# Reading the interface between a minibinder and a bacterial acyltransferase

A tryptophan sits among tyrosines and a leucine in a helix near the end of our target, a bacterial acyltransferase. From there the site runs across strands and glycine-rich loops to an arginine. Our binder, an 89-residue miniprotein, starts with its strands laid along this surface.

Target sequence: MNNKVYLAYIISYMPVNFLRIFLYKFLLNYKISWSSRIGMFTVITVDEATIIDSNIGKFNRFSGPYTLEIGEGSTIGDKNDFVCGEWVLRFKDDGYLRSCKLGKNTKVTNSHFIDVVGGFQLDDNSWIGGRQSQFWTHGPNAFDRAISIGKDCYIASGVKFAPGTLIGNSNIVGLGSIVTKKFNVENSLIVGNPAKVIKENYNWQKLYLNSHKDSTANQALD

Starting binder: DDLDEFYPFEEDNQFVEMMVYPDPDTGSTNVQVAYSPDPDGDEEMFEFDADEKTLEEIEQIFLKHTGNEAVARELTERVQAAKAAAAAQ

Structure prediction before any mutation:
């Protein structure tokens, strides 16, 4: 076990956020703003990290030989995996971008798996919502690998992305969808296995706001 | 044409995500839900065709999966409103 991994586990057990950030910054040389929060038991062992004014929960894993960028104002919940296997370093394949970039004001909820070997990008104001979505950026015969999700998108629960897929701006990917191609459309509802555009001119942000104004269930849950 | 309902709710204790839309192949009202009673827990995902069910049957499906009468009633009312909006077109 290399010293970085050992140190990161020790840092993750520190009970005070300021101490965790201090140790990540000075022992592991990560660029983490003092305004950020990194929950206990979240382990960061990446090559380079830049984390700006973001709130990261507990039990997340950012592991492997890649560059991590998390833009200002972003929120990551609990139990998410952002991983790049060390095996990639044995190959000369330039298509392994080994990168994870989350834009400004992004949200990643809980229990998602994000393979970043081939490159993963989530642009500004986009949410990986719900639980248990999987994003795969490598596999047998996968040469177009990166996953790109545009601005102002919502990815619902239980979604799976194949390598080389793309979601344009202002889209929503519905529950349980399997994304296997590039969707260069905007303002659309994308659903199914395999996923397809089933409605255009679809404003998920408006529907989200309406759902939170008048819900009796919201009141009951509060 | 306006069956679309998107109801993501995440609070301290529960997460509910419901989509109501016409099945592109059959035109029937498809309801898909992801629910977790615990913010740290796994989601239960379920779906059903709402056109073949009474509102009472729909509410019982939601109650069975959520165990919460207020949530089940709210979700049922949203499905009813979505169906009513579609019928008015």
């Amino acid at each position: 076990m290399n010293n970085k991994v050992y140190l990161a586990y020790i840092i993750s057990y520190m009970p005070v956020n300021f101490l965790r950030i201090f140790l990540y910054k000075f022992l592991l040389n990560y660029k983490i703003s003092w305004s950020s929060r990194i929950g206990m038991f979240t382990v960061i062992t990446v090559d380079e990290a830049t984390i700006i004014d973001s709130n990261i929960g507990k039990f997340n894993r950012f592991s492997g030989p890649y560059t991590l960028e998390i833009g200002e104002g972003s929120t990551i919940g609990d139990k998410n995996d952002f991983v790049c296997g060390e095996w990639v370093l044995r190959f000369k394949d330039d298509g392994y971008l080994r990168s994870c970039k989350l834009g400004k004001n992004t949200k990643v909820t809980n229990s998602h798996f994000i393979d970043v070997v081939g490159g993963f990008q989530l642009d500004d104001n986009s949410w990986i919502g719900g639980r248990q979505s999987q994003f795969w950026t490598h596999g047998p015969n996968a040469f177009d690998r990166a996953i790109s999700i545009g601005k102002d998108c919502y990815i619902a629960s239980g979604v799976k992305f194949a390598p080389g897929t793309l979601i344009g701006n202002s889209n929503i990917v519905g529950l349980g969808s399997i994304v296997t191609k590039k969707f260069n459309v905007e303002n659309s509802l994308i659903v199914g296995n395999p996923a397809k555009v089933i409605k255009e001119n679809y404003n998920w942000q408006k529907l989200y706001l309406n759902s939170h104004k008048d819900s009796t269930a919201n009141q009951a849950l509060d | 044409d306006d069956l679309d309902e998107f109801y993501p709710f995440e609070e301290d204790n529960q997460f509910v995500e419901m989509m109501v839309y016409p099945d592109p192949d059959t035109g029937s009202t498809n309801v898909q839900v992801a629910y977790s009673p615990d913010p740290d827990g796994d989601e239960e995902m379920f779906e059903f065709d709402a056109d073949e069910k009474t509102l009472e049957e729909i509410e019982q499906i939601f109650l069975k999966h959520t165990g919460n009468e207020a949530v089940a009633r709210e979700l049922t009312e949203r499905v009813q409103a979505a169906k009513a909006a579609a019928a008015a077109q």

Every structure and outcome here comes from computation, with no assay behind it. Each round makes replacements in the parent, the best binder so far.

## 1. P8I

Pro8, in the binder's first strand, rests on target Tyr208 and makes a backbone hydrogen bond to His212. Is predicted binding preserved, improved or reduced following P8I?

Prediction: Improved, and this becomes the parent. Ile8 keeps both contacts and adds target Trp127 and Tyr154. A branched hydrocarbon probably fills this aromatic corner better than proline's compact ring.

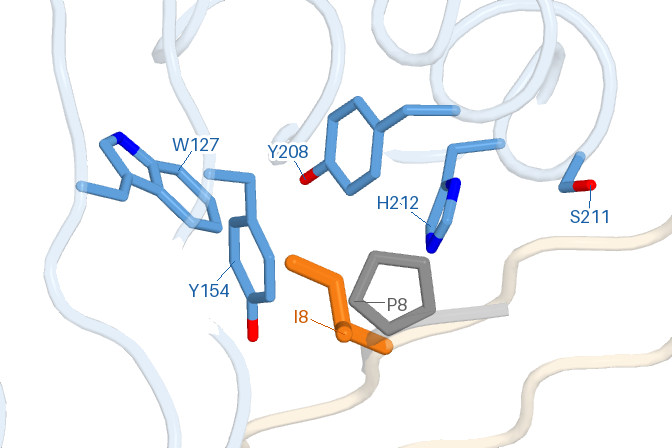
P8I beside target Trp127, Tyr154, Tyr208 and His212, with the old side chain gray, the new one orange and target residues blue. Throughout, dashed lines are the polar contacts of just the one model drawn; only those that persist from model to model count as bonds in the text.

## 2. P22D

Binder Pro22, in the second strand, has no lasting target contact. Would P22D be expected to change binding?

Prediction: Essentially no, so the parent stays. Asp22 only grazes target Lys199. Backbone hydrogen bonds to target Tyr202 appear elsewhere while packing on Leu175 is lost, and these may cancel.

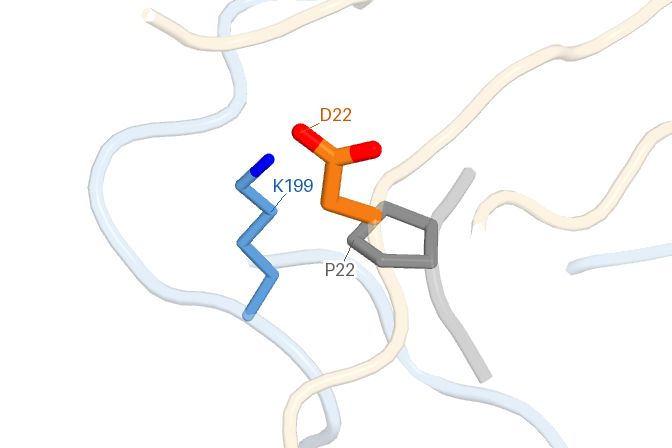
P22D near target Lys199.

## 3. E17G

Binder Glu17, in the second strand, hydrogen-bonds to target Tyr154 and Ser157 and lies against Ala156 and Leu175. Compared with the parent, does E17G improve predicted binding?

Prediction: No, it declines sharply, and no reliable pose emerges. Glycine removes both the carboxylate and the packing, and may loosen the strand too. We keep Glu17.

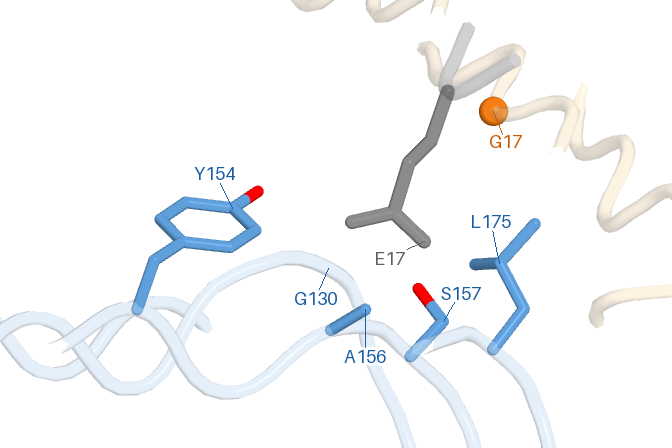
E17G with target Tyr154, Ala156, Ser157 and Leu175.

## 4. Y21R and R78Y

Binder Tyr21 covers target Leu189, Val191 and Ile198, while the binder's helical Arg78 hydrogen-bonds to the backbone of target Ser211. Would you expect Y21R with R78Y to be affinity-enhancing, affinity-reducing or neutral?

Prediction: Strongly affinity-reducing, with the binder's placement uncertain. A charge on that greasy patch is a plausible cause, though R78Y may contribute. Both are dropped.

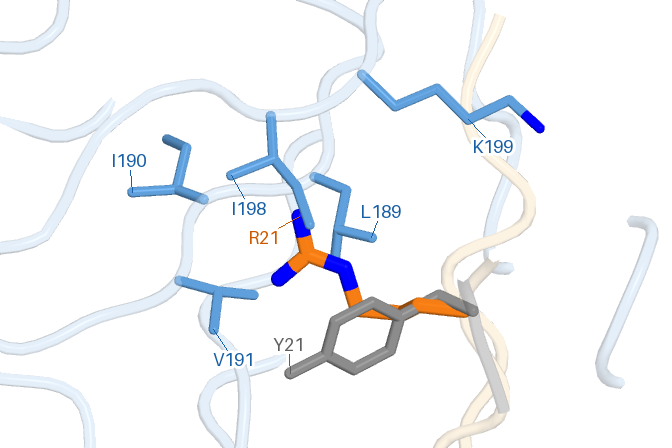
Y21R laid onto the parent's pose, near target Leu189, Val191 and Ile198.

## 5. E5K and E17R

Binder Glu5 hydrogen-bonds to target Ser211, and Glu17 to target Tyr154 and Ser157. Is predicted binding preserved, improved or reduced following E5K with E17R?

Prediction: Greatly reduced, and the parent stands. No trustworthy complex forms. Arginine cannot accept hydrogen bonds as Glu17 does, which fits round 3, but the share due to E5K is unknown.

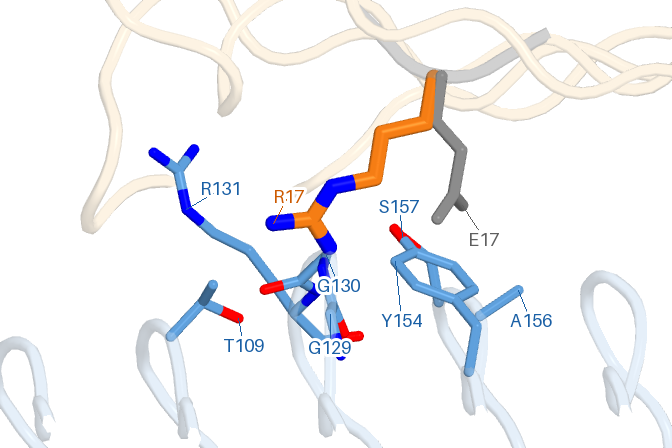
E17R laid onto the parent's pose, near target Arg131, Tyr154 and Ser157.

## 6. F15I, D38L and D40K

Binder Phe15 lies on target Gly130, Asp38 brushes target Arg131, and Asp40 pairs with target Lys79. Would F15I, D38L and D40K together be expected to change binding?

Prediction: Yes, it becomes far weaker, without a settled pose. Losing a flat ring over glycine could hurt, as could facing lysine with lysine. None is kept.

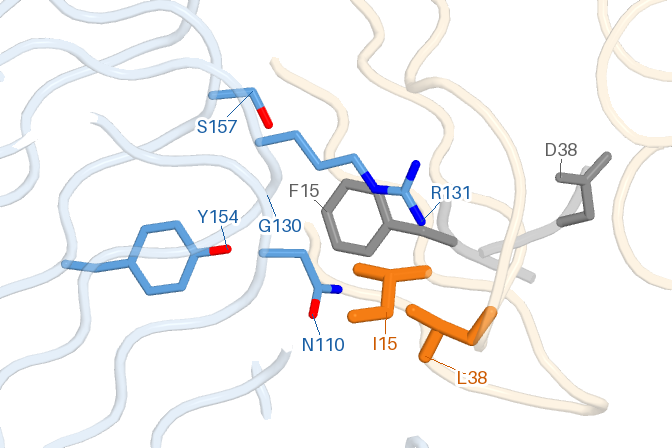
F15I and D38L near target Asn110, Gly130 and Arg131.

## 7. E5R and M19L

Binder Glu5 bonds to target Ser211, and Met19, in the second strand, contacts target Ile172, Gly174 and Leu175. Does E5R with M19L improve predicted binding?

Prediction: No, it falls steeply, and we discard the pair. The pose is unresolved. This variant shares a positive residue at position 5 with round 5, which is suggestive, though neither tests it alone.

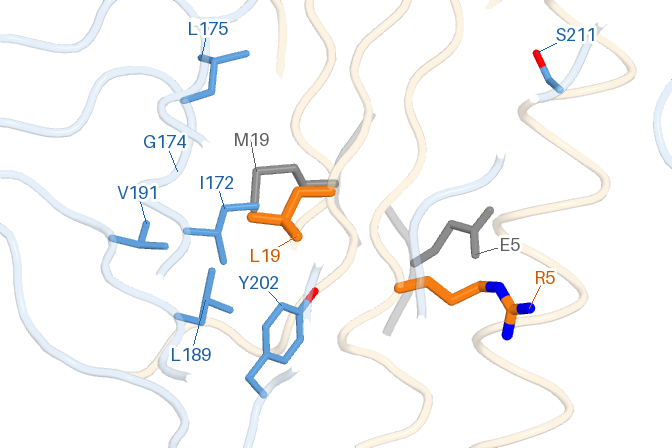
M19L and E5R with target Ile172, Gly174, Leu175 and Ser211.

## 8. F6Y and P24F

Binder Phe6 nestles among target Tyr154, Ile172, Trp204 and Tyr208, and the binder's loop residue Pro24 touches target Ile198. Should we expect F6Y with P24F to enhance affinity, reduce it or be neutral?

Prediction: It reduces affinity greatly and is set aside. With no dependable pose, we can only suspect that the hydroxyl crowds the pocket or that the loop needs its proline.

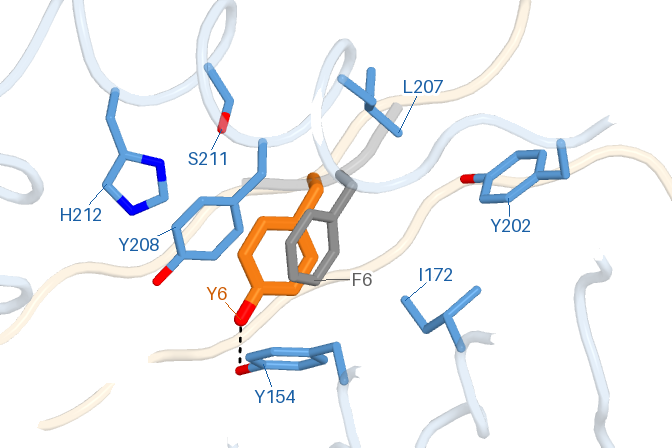
F6Y among target Tyr154, Ile172, Leu207 and Tyr208.

## 9. D2T and D25N

Binder Asp2 forms a salt bridge with target Lys199, while Asp25 has no steady partner. Is predicted binding preserved, improved or reduced following D2T with D25N?

Prediction: Reduced, so the parent stays. Thr2 scarcely reaches the lysine, Asn25 finds no partner, and binder Met19 slips off target Leu175. The missing salt bridge is the simplest explanation.

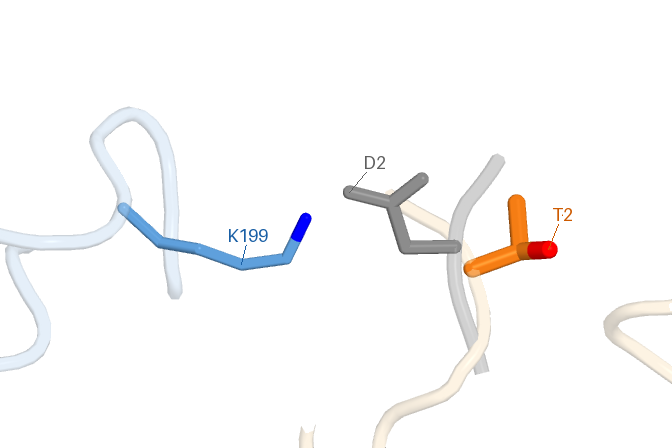
D2T near target Lys199.

## 10. D4E, E5A and F6L

Binder Asp4 pairs with target Lys199, Glu5 bonds to target Ser211, and Phe6 occupies the pocket by target Trp204. Would D4E, E5A and F6L together be expected to change binding?

Prediction: Yes, it becomes stronger, and all three carry forward. Glu4 retains the salt bridge, while Ala5 gives up the hydrogen bond. Leu6 trades target Tyr154 for Leu207 and keeps Ile172, Trp204 and Tyr208. The pocket apparently needs no aromatic ring, but we cannot credit any single replacement.

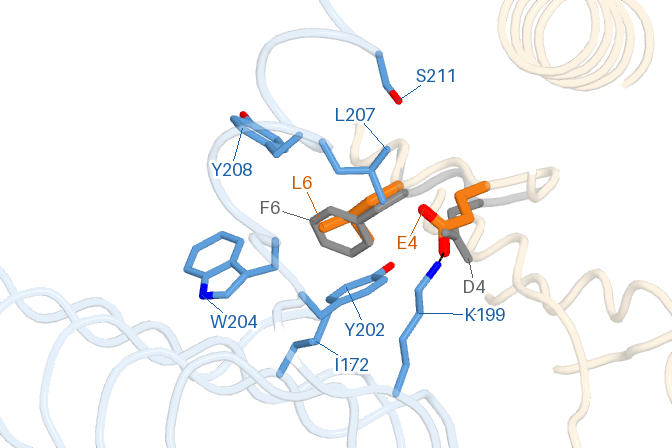
F6L and D4E with target Ile172, Lys199, Trp204, Leu207 and Tyr208.

## 11. I8S and M19R

Binder Ile8 sits against target Trp127, Tyr154 and Tyr208, and Met19 against target Ile172 and Gly174. Does I8S with M19R improve predicted binding?

Prediction: No, it is much weaker, and neither is kept. The binder cannot be placed with confidence. Both replacements put polar groups on nonpolar surfaces, so either could be responsible.

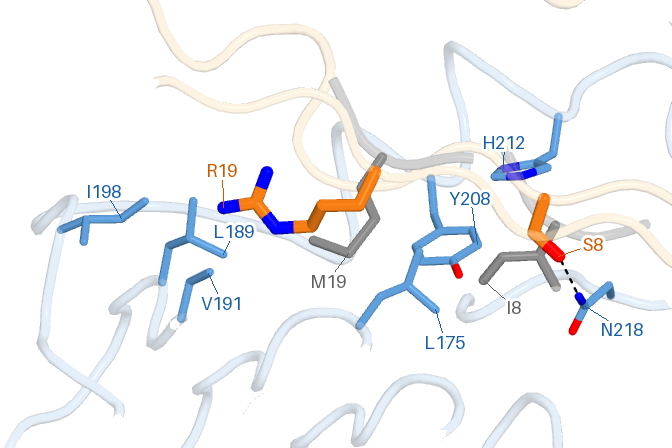
M19R and I8S near target Leu175, Leu189, Tyr208 and His212.

## 12. E4K and A5I

Binder Glu4 pairs with target Lys199, and Ala5 skims target Leu207 and Ser211. Is E4K with A5I expected to be affinity-enhancing, affinity-reducing or neutral?

Prediction: Affinity-reducing, leaving the parent in place. The pose shifts and Ile5 engages target Tyr202, but the salt bridge goes, as does the backbone bond from binder Leu6 to target Ser211. The new packing seems too little compensation.

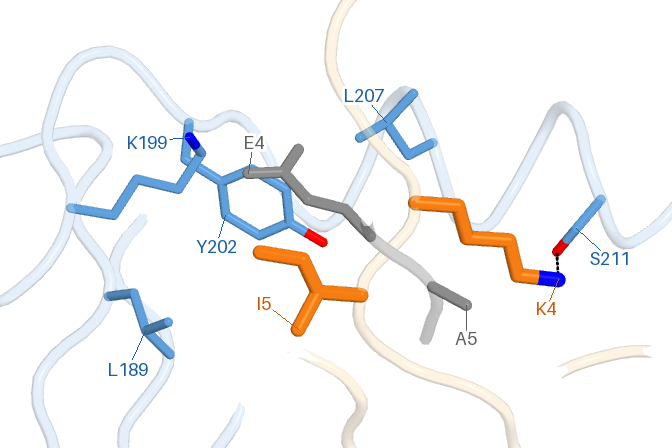
E4K and A5I with target Lys199, Tyr202, Leu207 and Ser211.

## 13. P39L and A85E

Binder Pro39, in a loop, lightly touches target Lys79 and Arg131, and the helical Ala85 makes no regular contact. Is predicted binding preserved, improved or reduced following P39L with A85E?

Prediction: Improved, giving a new parent. Leu39 packs against target Lys79 and Asn110, while Glu85 just brushes target Asn210 and Lys213. Binder Glu10 also gains bonds to target Asn110 and Arg131. The contacts point toward the loop, though the replacements are not tested separately.

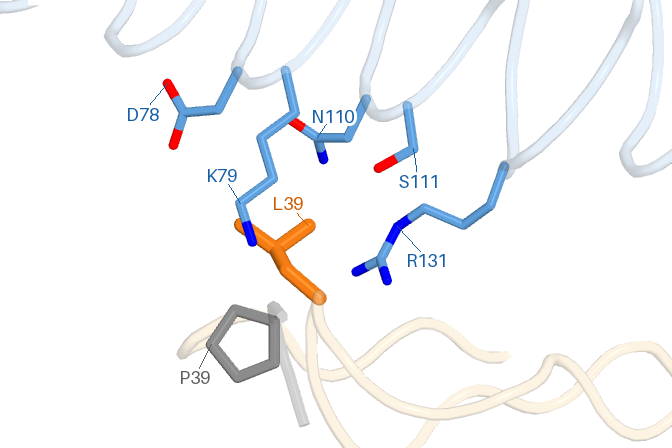
P39L with target Asp78, Lys79, Asn110 and Arg131.

## 14. M19L and E43L

Binder Met19 contacts target Ile172, Gly174 and Leu175, and Glu43, in a loop, hydrogen-bonds to target Ser157. Would M19L with E43L be expected to change binding?

Prediction: Yes, it becomes stronger, and both join the parent. Leu19 holds on to Leu175, and Leu43 lies along target Arg131 and Gln132. Binder Glu17 regains a hydrogen bond to Ser157, perhaps because Glu43 no longer competes. Leucine is tolerated at 19 here, which casts more suspicion on E5R in round 7.

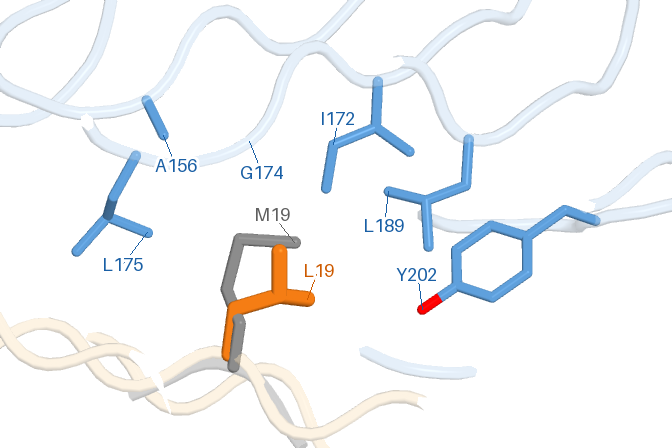
M19L with target Ile172, Gly174 and Leu175.

## 15. L6H, E10D and F15R

Binder Leu6 fills the pocket by target Trp204, Glu10 bonds to target Asn110 and Arg131, and Phe15 covers target Gly130 and Arg131. Do L6H, E10D and F15R together improve predicted binding?

Prediction: No, it drops heavily and the pose is lost. A polar ring in the pocket, a shorter acid and an arginine facing arginine are all plausible causes. All are dropped.

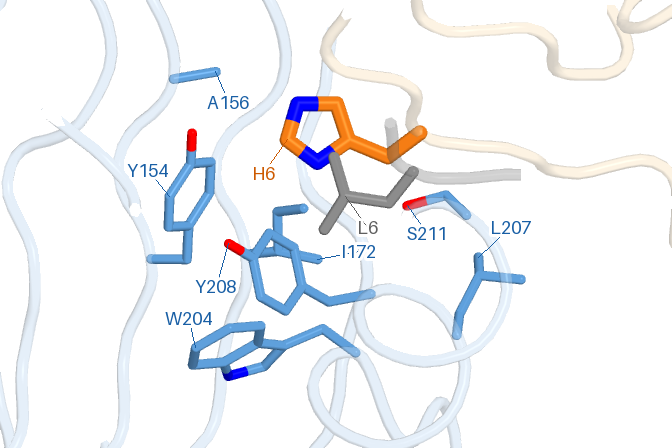
L6H among target Ile172, Trp204, Leu207 and Tyr208.

## 16. E4V

Binder Glu4 pairs with target Lys199 and leans on Leu207. Would you expect E4V to enhance affinity, reduce it or be neutral?

Prediction: It reduces affinity greatly, so Glu4 stays. Val4 still touches Leu207, but the salt bridge is gone and binder Leu6 loses target Ile172 and Tyr208. As round 12 also suggests, the acid may help seat the neighboring strand.

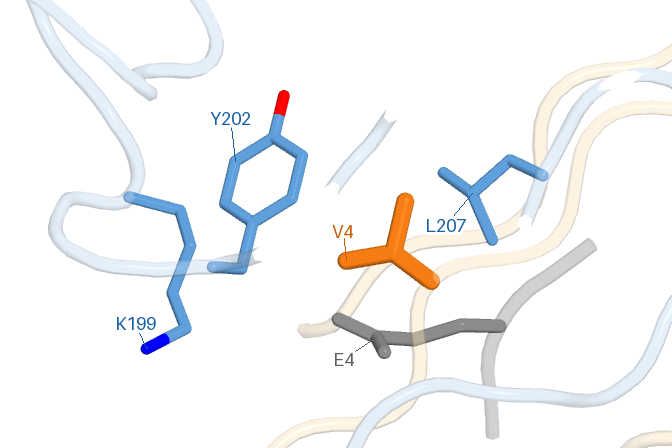
E4V with target Lys199, Tyr202 and Leu207.

## 17. D2S, F9E and E10Q

Binder Asp2 and Glu10 form salt bridges with target Lys199 and Arg131 respectively, and Phe9 has no stable target contact. Is predicted binding preserved, improved or reduced following D2S, F9E and E10Q?

Prediction: Greatly reduced, and the parent stands. In a different pose, Gln10 hydrogen-bonds to Arg131, while Ser2 and Glu9 find no lasting partner. The lost charge pairs probably matter, although Phe9 might also support the binder's fold.

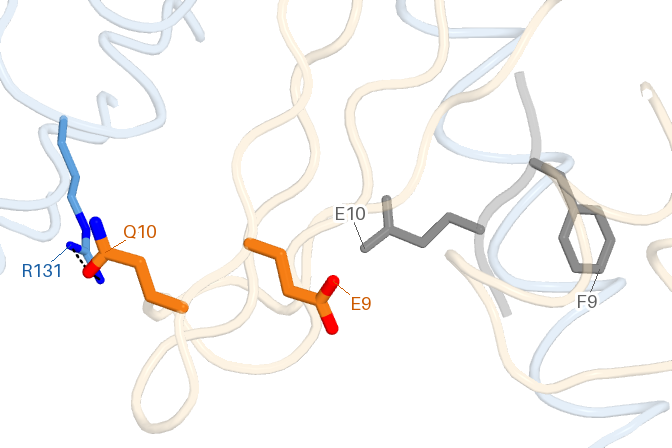
E10Q and F9E with target Arg131, the parent laid onto the new pose.

## 18. A5E, I8P and L39P

Binder Ala5 skims target Leu207 and Ser211, Ile8 fills the aromatic corner, and Leu39 rests on target Asp78 and Asn110. Would A5E, I8P and L39P, all starting residues, be expected to change binding?

Prediction: Yes, it becomes far weaker, and none is kept. The pose shifts, Glu5 and Pro8 make no steady contact, and Pro39 only grazes target Arg131. Losing Ile8 likely contributes, given round 1.

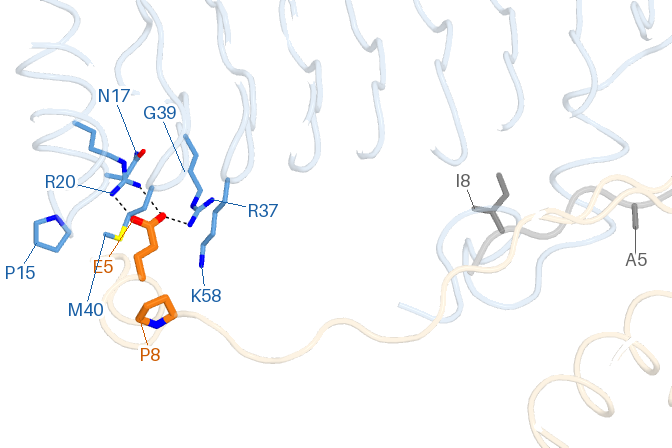
I8P and A5E with target Pro15, Asn17, Arg20, Arg37 and Met40, the parent laid onto the new pose.

## What this target wants

The best design comes from round 14 and carries D4E, E5A, F6L, P8I, M19L, P39L, E43L and A85E. It is predicted to bind far better than the start, with a confidently modelled interface.

Final binder: DDLEALYIFEEDNQFVEMLVYPDPDTGSTNVQVAYSPDLDGDLEMFEFDADEKTLEEIEQIFLKHTGNEAVARELTERVQAAKAEAAAQ

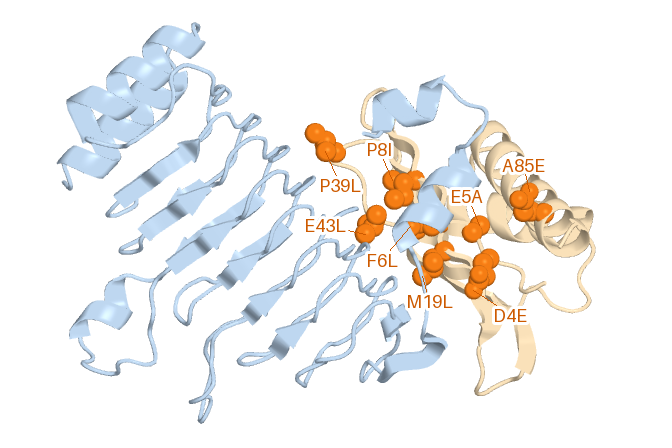
The final complex, with the target pale blue, the binder pale orange and side chains that differ from the start as orange spheres.

The predictions favor nonpolar side chains along the binder's strands: leucine at 6 for the target's Trp204 pocket, isoleucine at 8 against Trp127, Tyr154 and Tyr208, and leucine or methionine at 19 by Leu175. They also favor keeping binder Phe15 over target Gly130 and Tyr21 over target Leu189, Val191 and Ile198. Leucines at binder positions 39 and 43 appear to suit the target's loops.

Around that packing, they favor acids: binder Glu17 for target Tyr154 and Ser157, Asp2 and Glu4 for target Lys199, Glu10 for target Arg131, and Asp40 for target Lys79. The evidence is cleanest at positions 4, 8 and 17, where single replacements change the outcome.

They argue against neutralizing or reversing those acids, putting polar groups on the nonpolar patches, and, more tentatively, placing a positive charge at binder position 5.